Target, a bacterial HTH arsR-type domain-containing protein: MEEKKKGTFRIKRETHTVSQQVKDNLKAYNKIKKQVIEAMGDEELTIPQIAAKLNMSQPDTLYYVMSLLKFGTVVAAGIDDMDEYYYYKLKK

Starting design, a 64-residue minibinder: GKKITFAELKKLFKNKPSAEFAEKFKKIGPEEFLEILYFEAEKLGLLDKLPEIMEKLINFLAAQ

Backbone model:
């Protein structure tokens, strides 16, 4: 019963496209998580410092750091002396 | 400009996230999460982009 190949193909493509976007977002997140872990080590870093180390935009860095906070990979360790930015560190 | 206030951010959070998103706040409370997000966005000069960033966060975190 192969009478509606185009219709079936479109339905599967739309479903796979949504599922693939979810998988791509998770893959990108896991890549950045690894880079942050490697860059931070035992250090406490601000968002501008993380952005500079990863050569990443500040809006993207904010997005990923807040994601890492939600999952508990990093924790807020304090605010710098000038009260400008939170310092983040790896949760041990 | 089109910079939002913290009160407006909290309203967007309450009105947009599904119950699934709220239940996934296991390590940091949602109010503390929003306080840090707003603080950093203000310091970085990103309040005009914050609704977009928050929507992206909600969509990603809700899918996990």
């Amino acid at each position: 019963m192969e009478e509606k190949k185009k219709g079936t193909f479109r339905i599967k493509r739309e479903t796979h496209t949504v599922s693939q976007q979810v998988k791509d977002n998770l893959k990108a997140y896991n890549k950045i998580k690894k880079q942050v872990i490697e860059a931070m080590g035992d250090e406490e870093l601000t968002i501008p410092q993380i952005a500079a180390k990863l050569n990443m935009s500040q809006p993207d860095t904010l997005y990923y750091v807040m994601s890492l906070l939600k999952f508990g990979t990093v924790v807020a360790a304090g605010i710098d002396d000038m009260d400008e930015y939170y310092y983040y560190k790896l949760k041990k | 400009g089109k910079k939002i206030t913290f009160a407006e951010l909290k309203k967007l959070f309450k009105n947009k996230p599904s119950a699934e998103f709220a239940e996934k706040f296991k390590k940091i409370g949602p109010e503390e999460f929003l306080e840090i997000l707003y603080f950093e966005a203000e310091k970085l000069g990103l309040l005009d982009k914050l609704p977009e960033i928050m929507e992206k966060l909600i969509n990603f975190l809700a899918a996990q």

The site runs from the target's helical surface, around Tyr63, Met66, Lys70 and Phe71, to a strand carrying Glu84, Tyr85 and Tyr86. The binder meets it mainly with its third and fourth helices. Every structure and outcome here is computed rather than measured, so even plausible binding effects remain predictions.

What would you expect Leu37 to Tyr and Leu57 to Tyr to do to the binder's grip?

Probably weaken it. The binder's Tyr37 touches the target's Leu62 and Met66, as leucine does. On the fourth helix, though, Tyr57 keeps only the target's Tyr63, giving up Met66 and Ser67. A rigid ring may fit there less well than leucine, although neither substitution is tested alone.

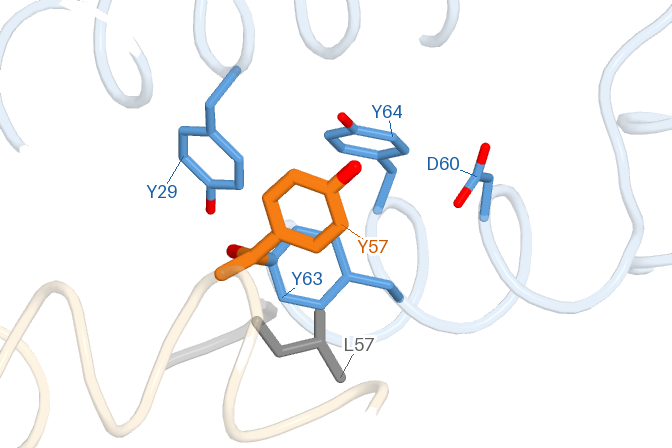
Leu57 to Tyr near the target's Tyr29, Asp60, Tyr63 and Tyr64, with the old binder overlaid on the new pose, the old side chain gray, the new one orange and target residues blue. Dashes in these pictures mark polar contacts in a single prediction; the description keeps to bonds found in a majority of the models.

Are Leu44 to His and Phe60 to Glu harmful or helpful to the complex?

Harmful, by prediction. The binder's Leu44 nestles among the target's Ile47, Pro48, Gln58, Leu62 and Tyr85, whereas histidine reaches only Pro48 and Tyr85. Glu60 forms salt bridges with the target's Lys33 and Lys70 and a hydrogen bond to Ser67, but loses phenylalanine's packing against Asn25, Leu26, Tyr29 and Tyr63. The polar gains apparently cannot repay the lost hydrophobic contact.

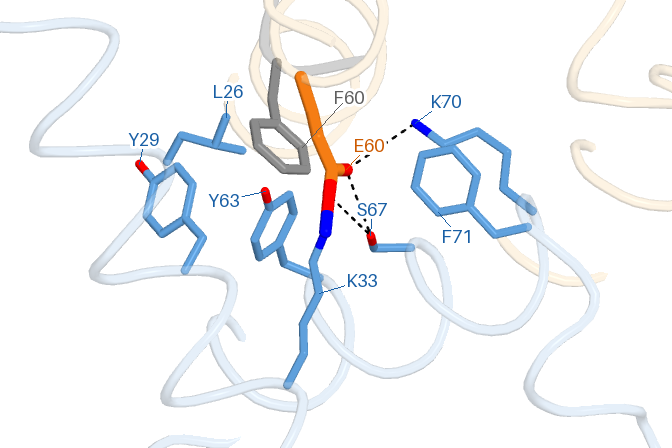
Phe60 to Glu among the target's Tyr29, Lys33, Ser67, Lys70 and Phe71.

Relative to the current lead, would Glu40 to Arg, Leu44 to Ala, Leu46 to Arg and Lys49 to Arg be expected to raise or lower binding?

Most likely lower it sharply, and no reliable pose emerges. In the lead, the binder's Glu40 hydrogen-bonds to the target's Tyr86 backbone and to Tyr88, while Leu46 rests on Pro59 and Lys49 grazes it. Reversing the charge at 40 and shrinking the well-packed Leu44 are plausible causes.

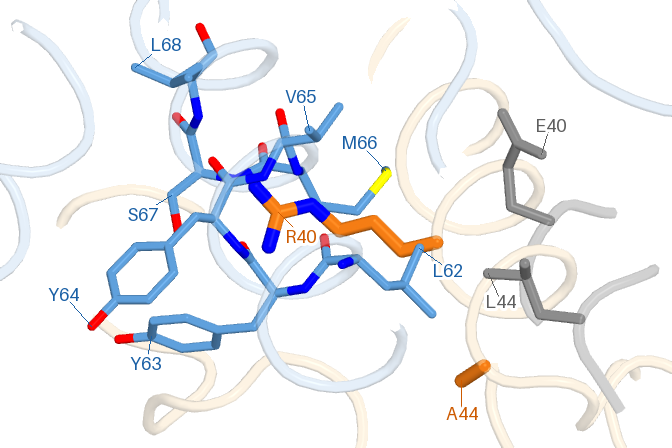
Glu40 to Arg and Leu44 to Ala, overlaid on the earlier pose, with the target's Leu62 through Leu68.

What might Glu40 to Asp, Ala41 to Val, Lys43 to His and Leu46 to His do to predicted binding strength?

Probably weaken it greatly. The variant has no trustworthy pose, so explanations are tentative. Aspartate keeps the charge of the binder's Glu40 but may be too short for its hydrogen bonds. The other substitutions disturb residues beside the target's Leu62, Glu84, Tyr85 and Pro59, and could share the blame.

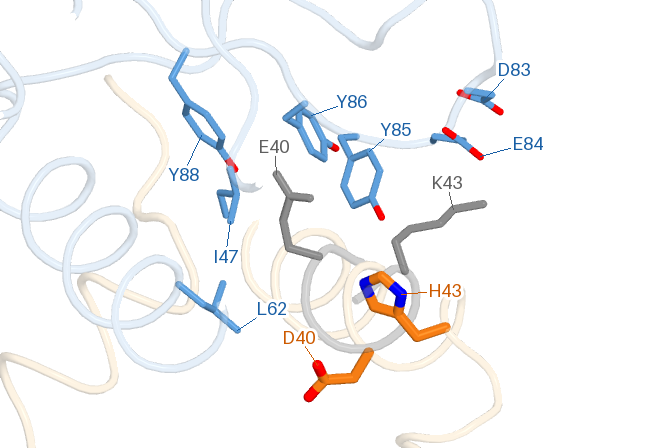
Glu40 to Asp and Lys43 to His, overlaid on the earlier pose, near the target's Glu84, Tyr85, Tyr86 and Tyr88.

Do Leu37 to Ile and Phe39 to His harm or help the complex?

They are predicted to help, and this variant becomes the current lead. The binder's His39 stays against the target's Tyr86 and hydrogen-bonds to the backbone of Glu84, a residue that phenylalanine merely leans on. Ile37 keeps the target's Met66 but lets go of Leu62. A ring with a polar edge may suit this exposed backbone, though the credit belongs to the pair.

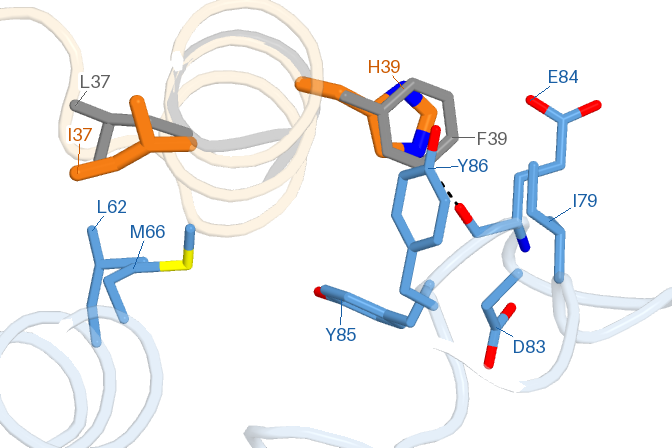
Phe39 to His and Leu37 to Ile beside the target's Leu62, Met66, Glu84 and Tyr86.

Would Phe33 to Glu and Leu61 to Pro be expected to raise or lower binding against the current lead?

Lower it, most likely. The binder's Phe33 covers the target's Met66 and Lys70, but glutamate only brushes Leu69. Position 61 leaves the target's Lys70 and Phe71 for Val22 and Asn25 as the pose shifts. Both hydrophobic contacts around Lys70 are gone, and proline may also distort the fourth helix.

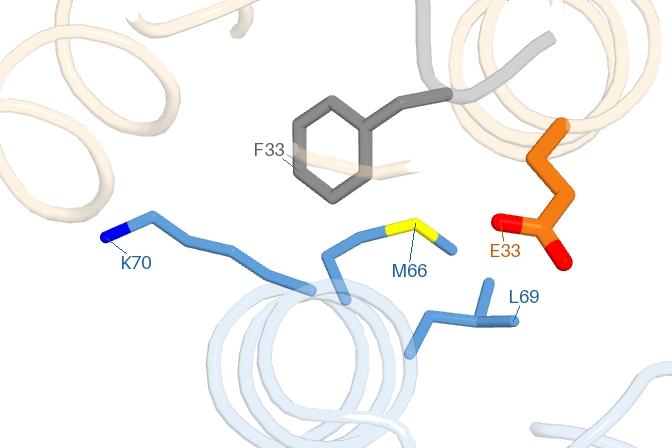
Phe33 to Glu near the target's Met66, Leu69 and Lys70.

What effect, if any, would you expect from Ile36 to Tyr and Lys43 to Trp?

Much weaker predicted binding, with no dependable pose. In the lead, the binder's Ile36 sits among the target's Met66, Leu69 and Tyr86, while Lys43 lies along Glu84 and Tyr85 and hydrogen-bonds to Asp83 and Tyr85. Large rings at these positions may crowd the third helix off the target.

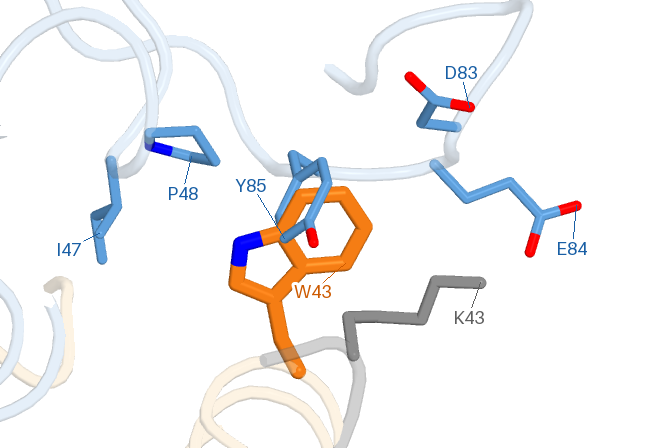
Lys43 to Trp, overlaid on the earlier pose, near the target's Asp83, Glu84 and Tyr85.

Are Ile37 to Leu and Phe60 to Leu harmful or helpful?

Neither; the prediction is roughly neutral, and the lead stays. The binder's Leu37 regains the target's Leu62, while Leu60 keeps Tyr29 and Phe71 but no longer reaches Asn25 or Leu26. A smaller hydrophobic side chain seems acceptable at 60.

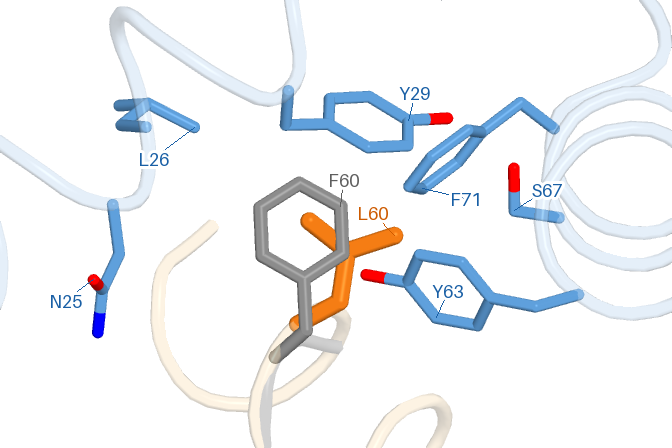
Phe60 to Leu near the target's Asn25, Leu26, Tyr29 and Phe71.

Compared with the current lead, are Lys27 to Ser and Lys56 to Arg predicted to raise or lower binding?

Neither; binding is expected to stay about the same, so they are not kept. In a binder loop, Ser27 removes a positive charge near the target's Lys91 and hydrogen-bonds to the Leu69 backbone. Arg56 keeps the target's Tyr63, adding a salt bridge to Asp60 and a hydrogen bond to Tyr64. These attractive contacts do not explain the flat result.

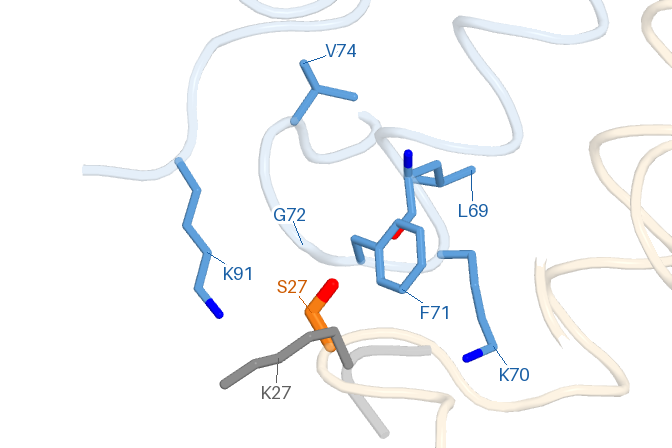
Lys27 to Ser near the target's Leu69, Gly72 and Lys91.

How would you expect Ile37 to Leu and Ala41 to Phe to affect binding strength?

They probably weaken it. The binder's Leu37 still touches the target's Met66, and Phe41 presses on Leu62, which alanine hardly reaches. However, the binder's Glu40 loses its hydrogen bond to the target's Tyr86 backbone, and Lys43 loses its bond to Tyr85. The added bulk may wedge the helix away from the strand.

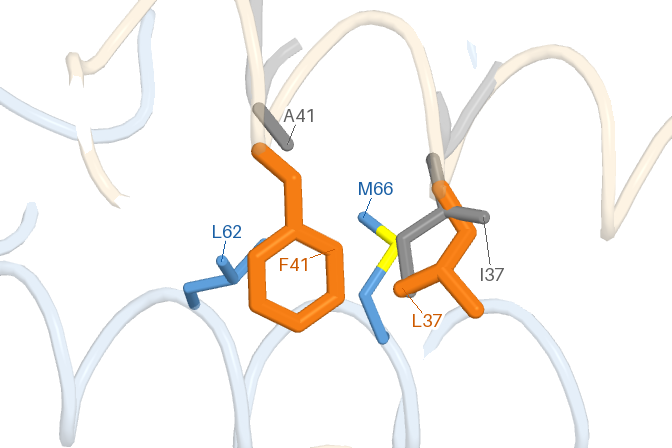
Ile37 to Leu and Ala41 to Phe beside the target's Leu62 and Met66.

Is the complex harmed or helped by Lys43 to Leu and Leu46 to Ile?

Neither, as modelled, and the lead is unchanged. The binder's Leu43 gives up the hydrogen bond to the target's Asp83 but keeps the packing on Glu84 and Tyr85, and its backbone still bonds to Tyr85. Ile46 sits on the target's Pro59 as leucine does. A positive charge at 43 thus appears dispensable.

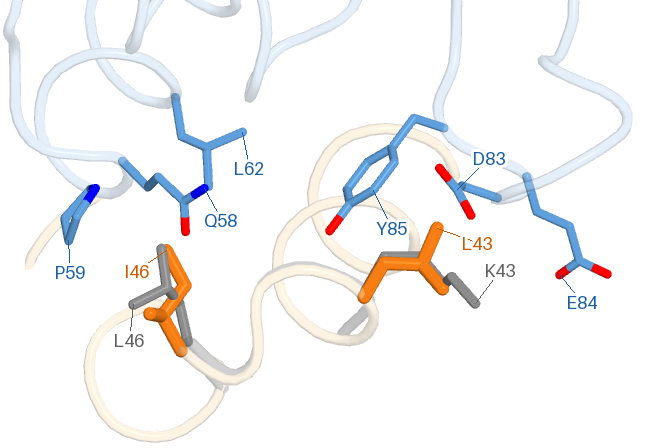
Lys43 to Leu and Leu46 to Ile near the target's Pro59, Asp83, Glu84 and Tyr85.

Relative to the current lead, would Ile36 to Leu, Ala41 to Phe, Lys43 to Gln and Ala63 to Gly be expected to raise or lower binding?

Most likely lower it a great deal, leaving no credible pose. The binder's Phe41 may again crowd the target's Leu62. Leucine at 36 could fit differently against the target's Met66, Leu69 and Tyr86, and glycine removes the methyl group touching Val22 while possibly loosening the fourth helix. The individual effects, including that of Gln43, cannot be separated.

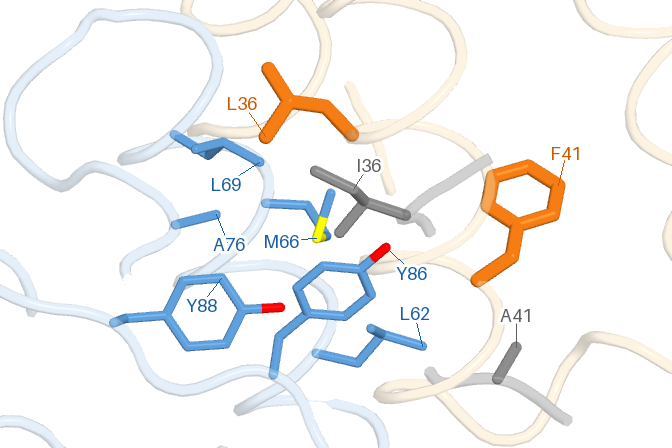
Ile36 to Leu and Ala41 to Phe, overlaid on the earlier pose, near the target's Leu62, Met66, Leu69 and Tyr86.

What would you expect Phe25 to Leu and Phe60 to Leu to do to binding, if anything?

Probably strengthen it, and both enter the current lead. Position 25, on the binder's second helix, loses its contact with the target's Phe71, and Leu60 again keeps only Tyr29 and Phe71. Elsewhere, the binder's Lys27, Glu40 and Leu57 gain packing on the target's Phe71, Tyr88 and Met66, respectively. Since Leu60 also appears in a neutral trial, the benefit may depend on trimming both rings near Phe71 so the binder settles better.

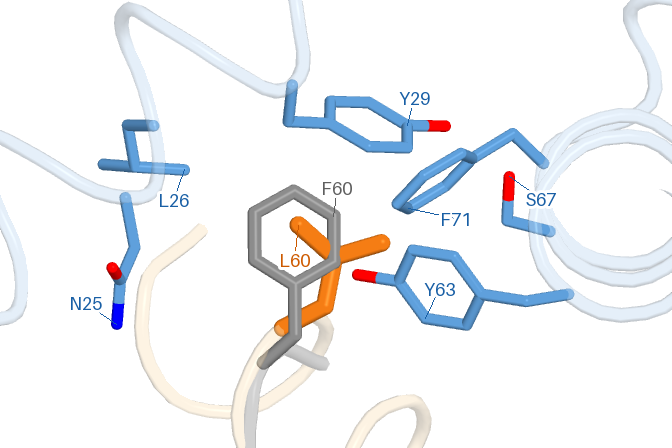
Phe60 to Leu beside the target's Leu26, Tyr29 and Phe71.

Are Pro17 to Ala, Leu46 to Phe, Lys56 to Val and Gln64 to Tyr harmful or helpful?

Very harmful, by prediction. The binder's Phe46 adds the target's Leu62 to Gln58 and Pro59, Tyr64 adds Leu26 to Phe71, and Val56 retains Tyr63. Ala17 loses only a faint touch on the target's Lys70. A few contacts come and go elsewhere, but nothing clearly explains so large a drop.

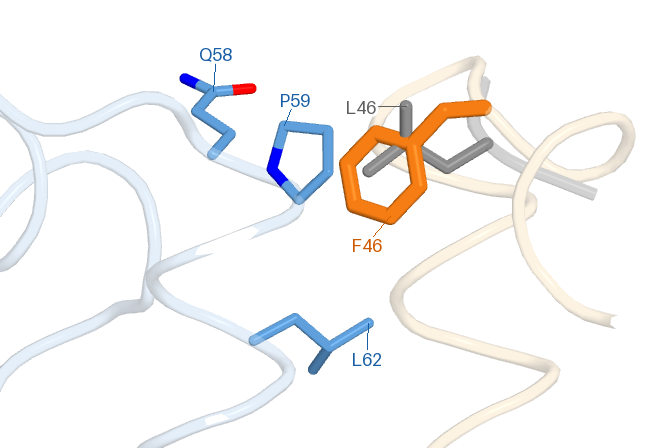
Leu46 to Phe against the target's Gln58, Pro59 and Leu62.

Would Gly29 to Ser, Pro30 to Asp, Lys56 to Arg and Leu61 to Phe be predicted to raise or lower binding relative to the current lead?

Raise it, most likely, and all four are carried forward. At the start of the binder's third helix, Asp30 forms a salt bridge with the target's Lys70, which proline only skims. Arg56 pairs with the target's Asp60 while staying on Tyr63, Phe61 takes over leucine's packing on Lys70 and Phe71, and Ser29 makes no lasting contact. Complementary charges around preserved packing may explain the gain, but Arg56 also appears in a neutral trial and cannot claim it alone.

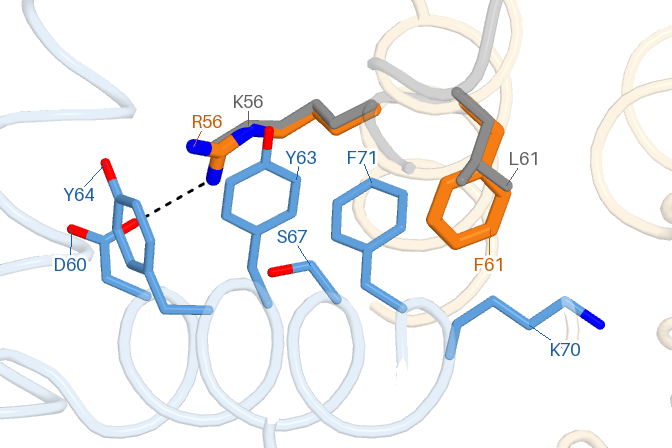
Leu61 to Phe and Lys56 to Arg near the target's Asp60, Tyr63, Lys70 and Phe71.

What, if anything, would Lys43 to Arg and Pro51 to Lys do to the computed binding strength?

Probably nothing, so the lead stands. The binder's Arg43 trades a salt bridge with the target's Glu84 for a hydrogen bond to the Asp83 backbone, keeping both its packing and its backbone bond with Tyr85. Position 51 makes no stable target contact either way. The exchange looks roughly even.

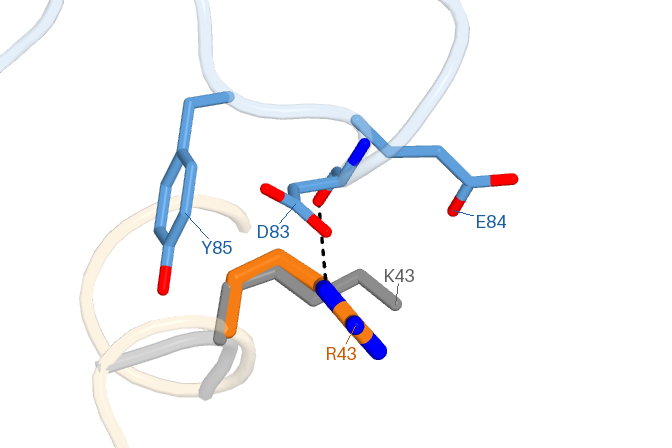
Lys43 to Arg beside the target's Asp83, Glu84 and Tyr85.

The best design overall carries Phe25 to Leu, Gly29 to Ser, Pro30 to Asp, Leu37 to Ile, Phe39 to His, Lys56 to Arg, Phe60 to Leu and Leu61 to Phe. It has a confidently modelled interface and is predicted to bind far better than the start.

Final design: GKKITFAELKKLFKNKPSAEFAEKLKKISDEEFLEIIYHEAEKLGLLDKLPEIMERLINLFAAQ

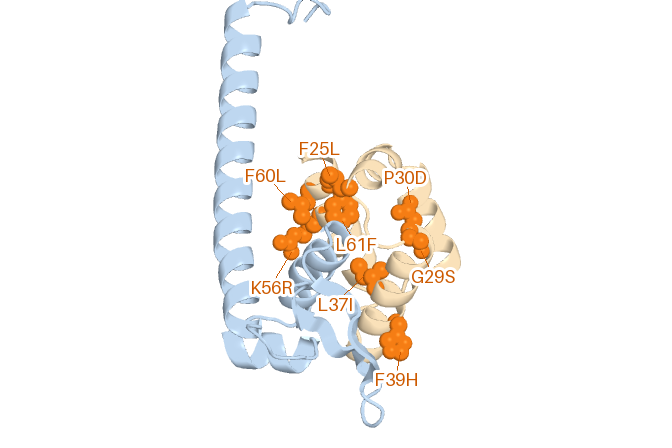
The final complex, with the target pale blue, the binder pale orange and side chains that differ from the start as orange spheres.

What does this target want from a binder?

The predictions favor a hydrophobic core: the binder's Phe33, Ile36, Ile37 and Leu57 around the target's Met66, Leu44 against Ile47, Pro48, Leu62 and Tyr85, and leucine or phenylalanine at binder positions 60 and 61 beside Phe71. Along the target's strand, they favor hydrogen bonds from the binder's His39 and Glu40 and from the backbone at 43, where lysine, arginine and leucine all seem acceptable. At the rim, they favor the binder's Asp30 and Arg56 opposite the target's Lys70 and Asp60.

They argue against polar replacements in the core, replacing the binder's Glu40, enlarging Ala41, tyrosine at 36 or 57, and proline at 61. Because every trial combines substitutions, these preferences are inferences, and extra contacts alone do not guarantee better predicted binding.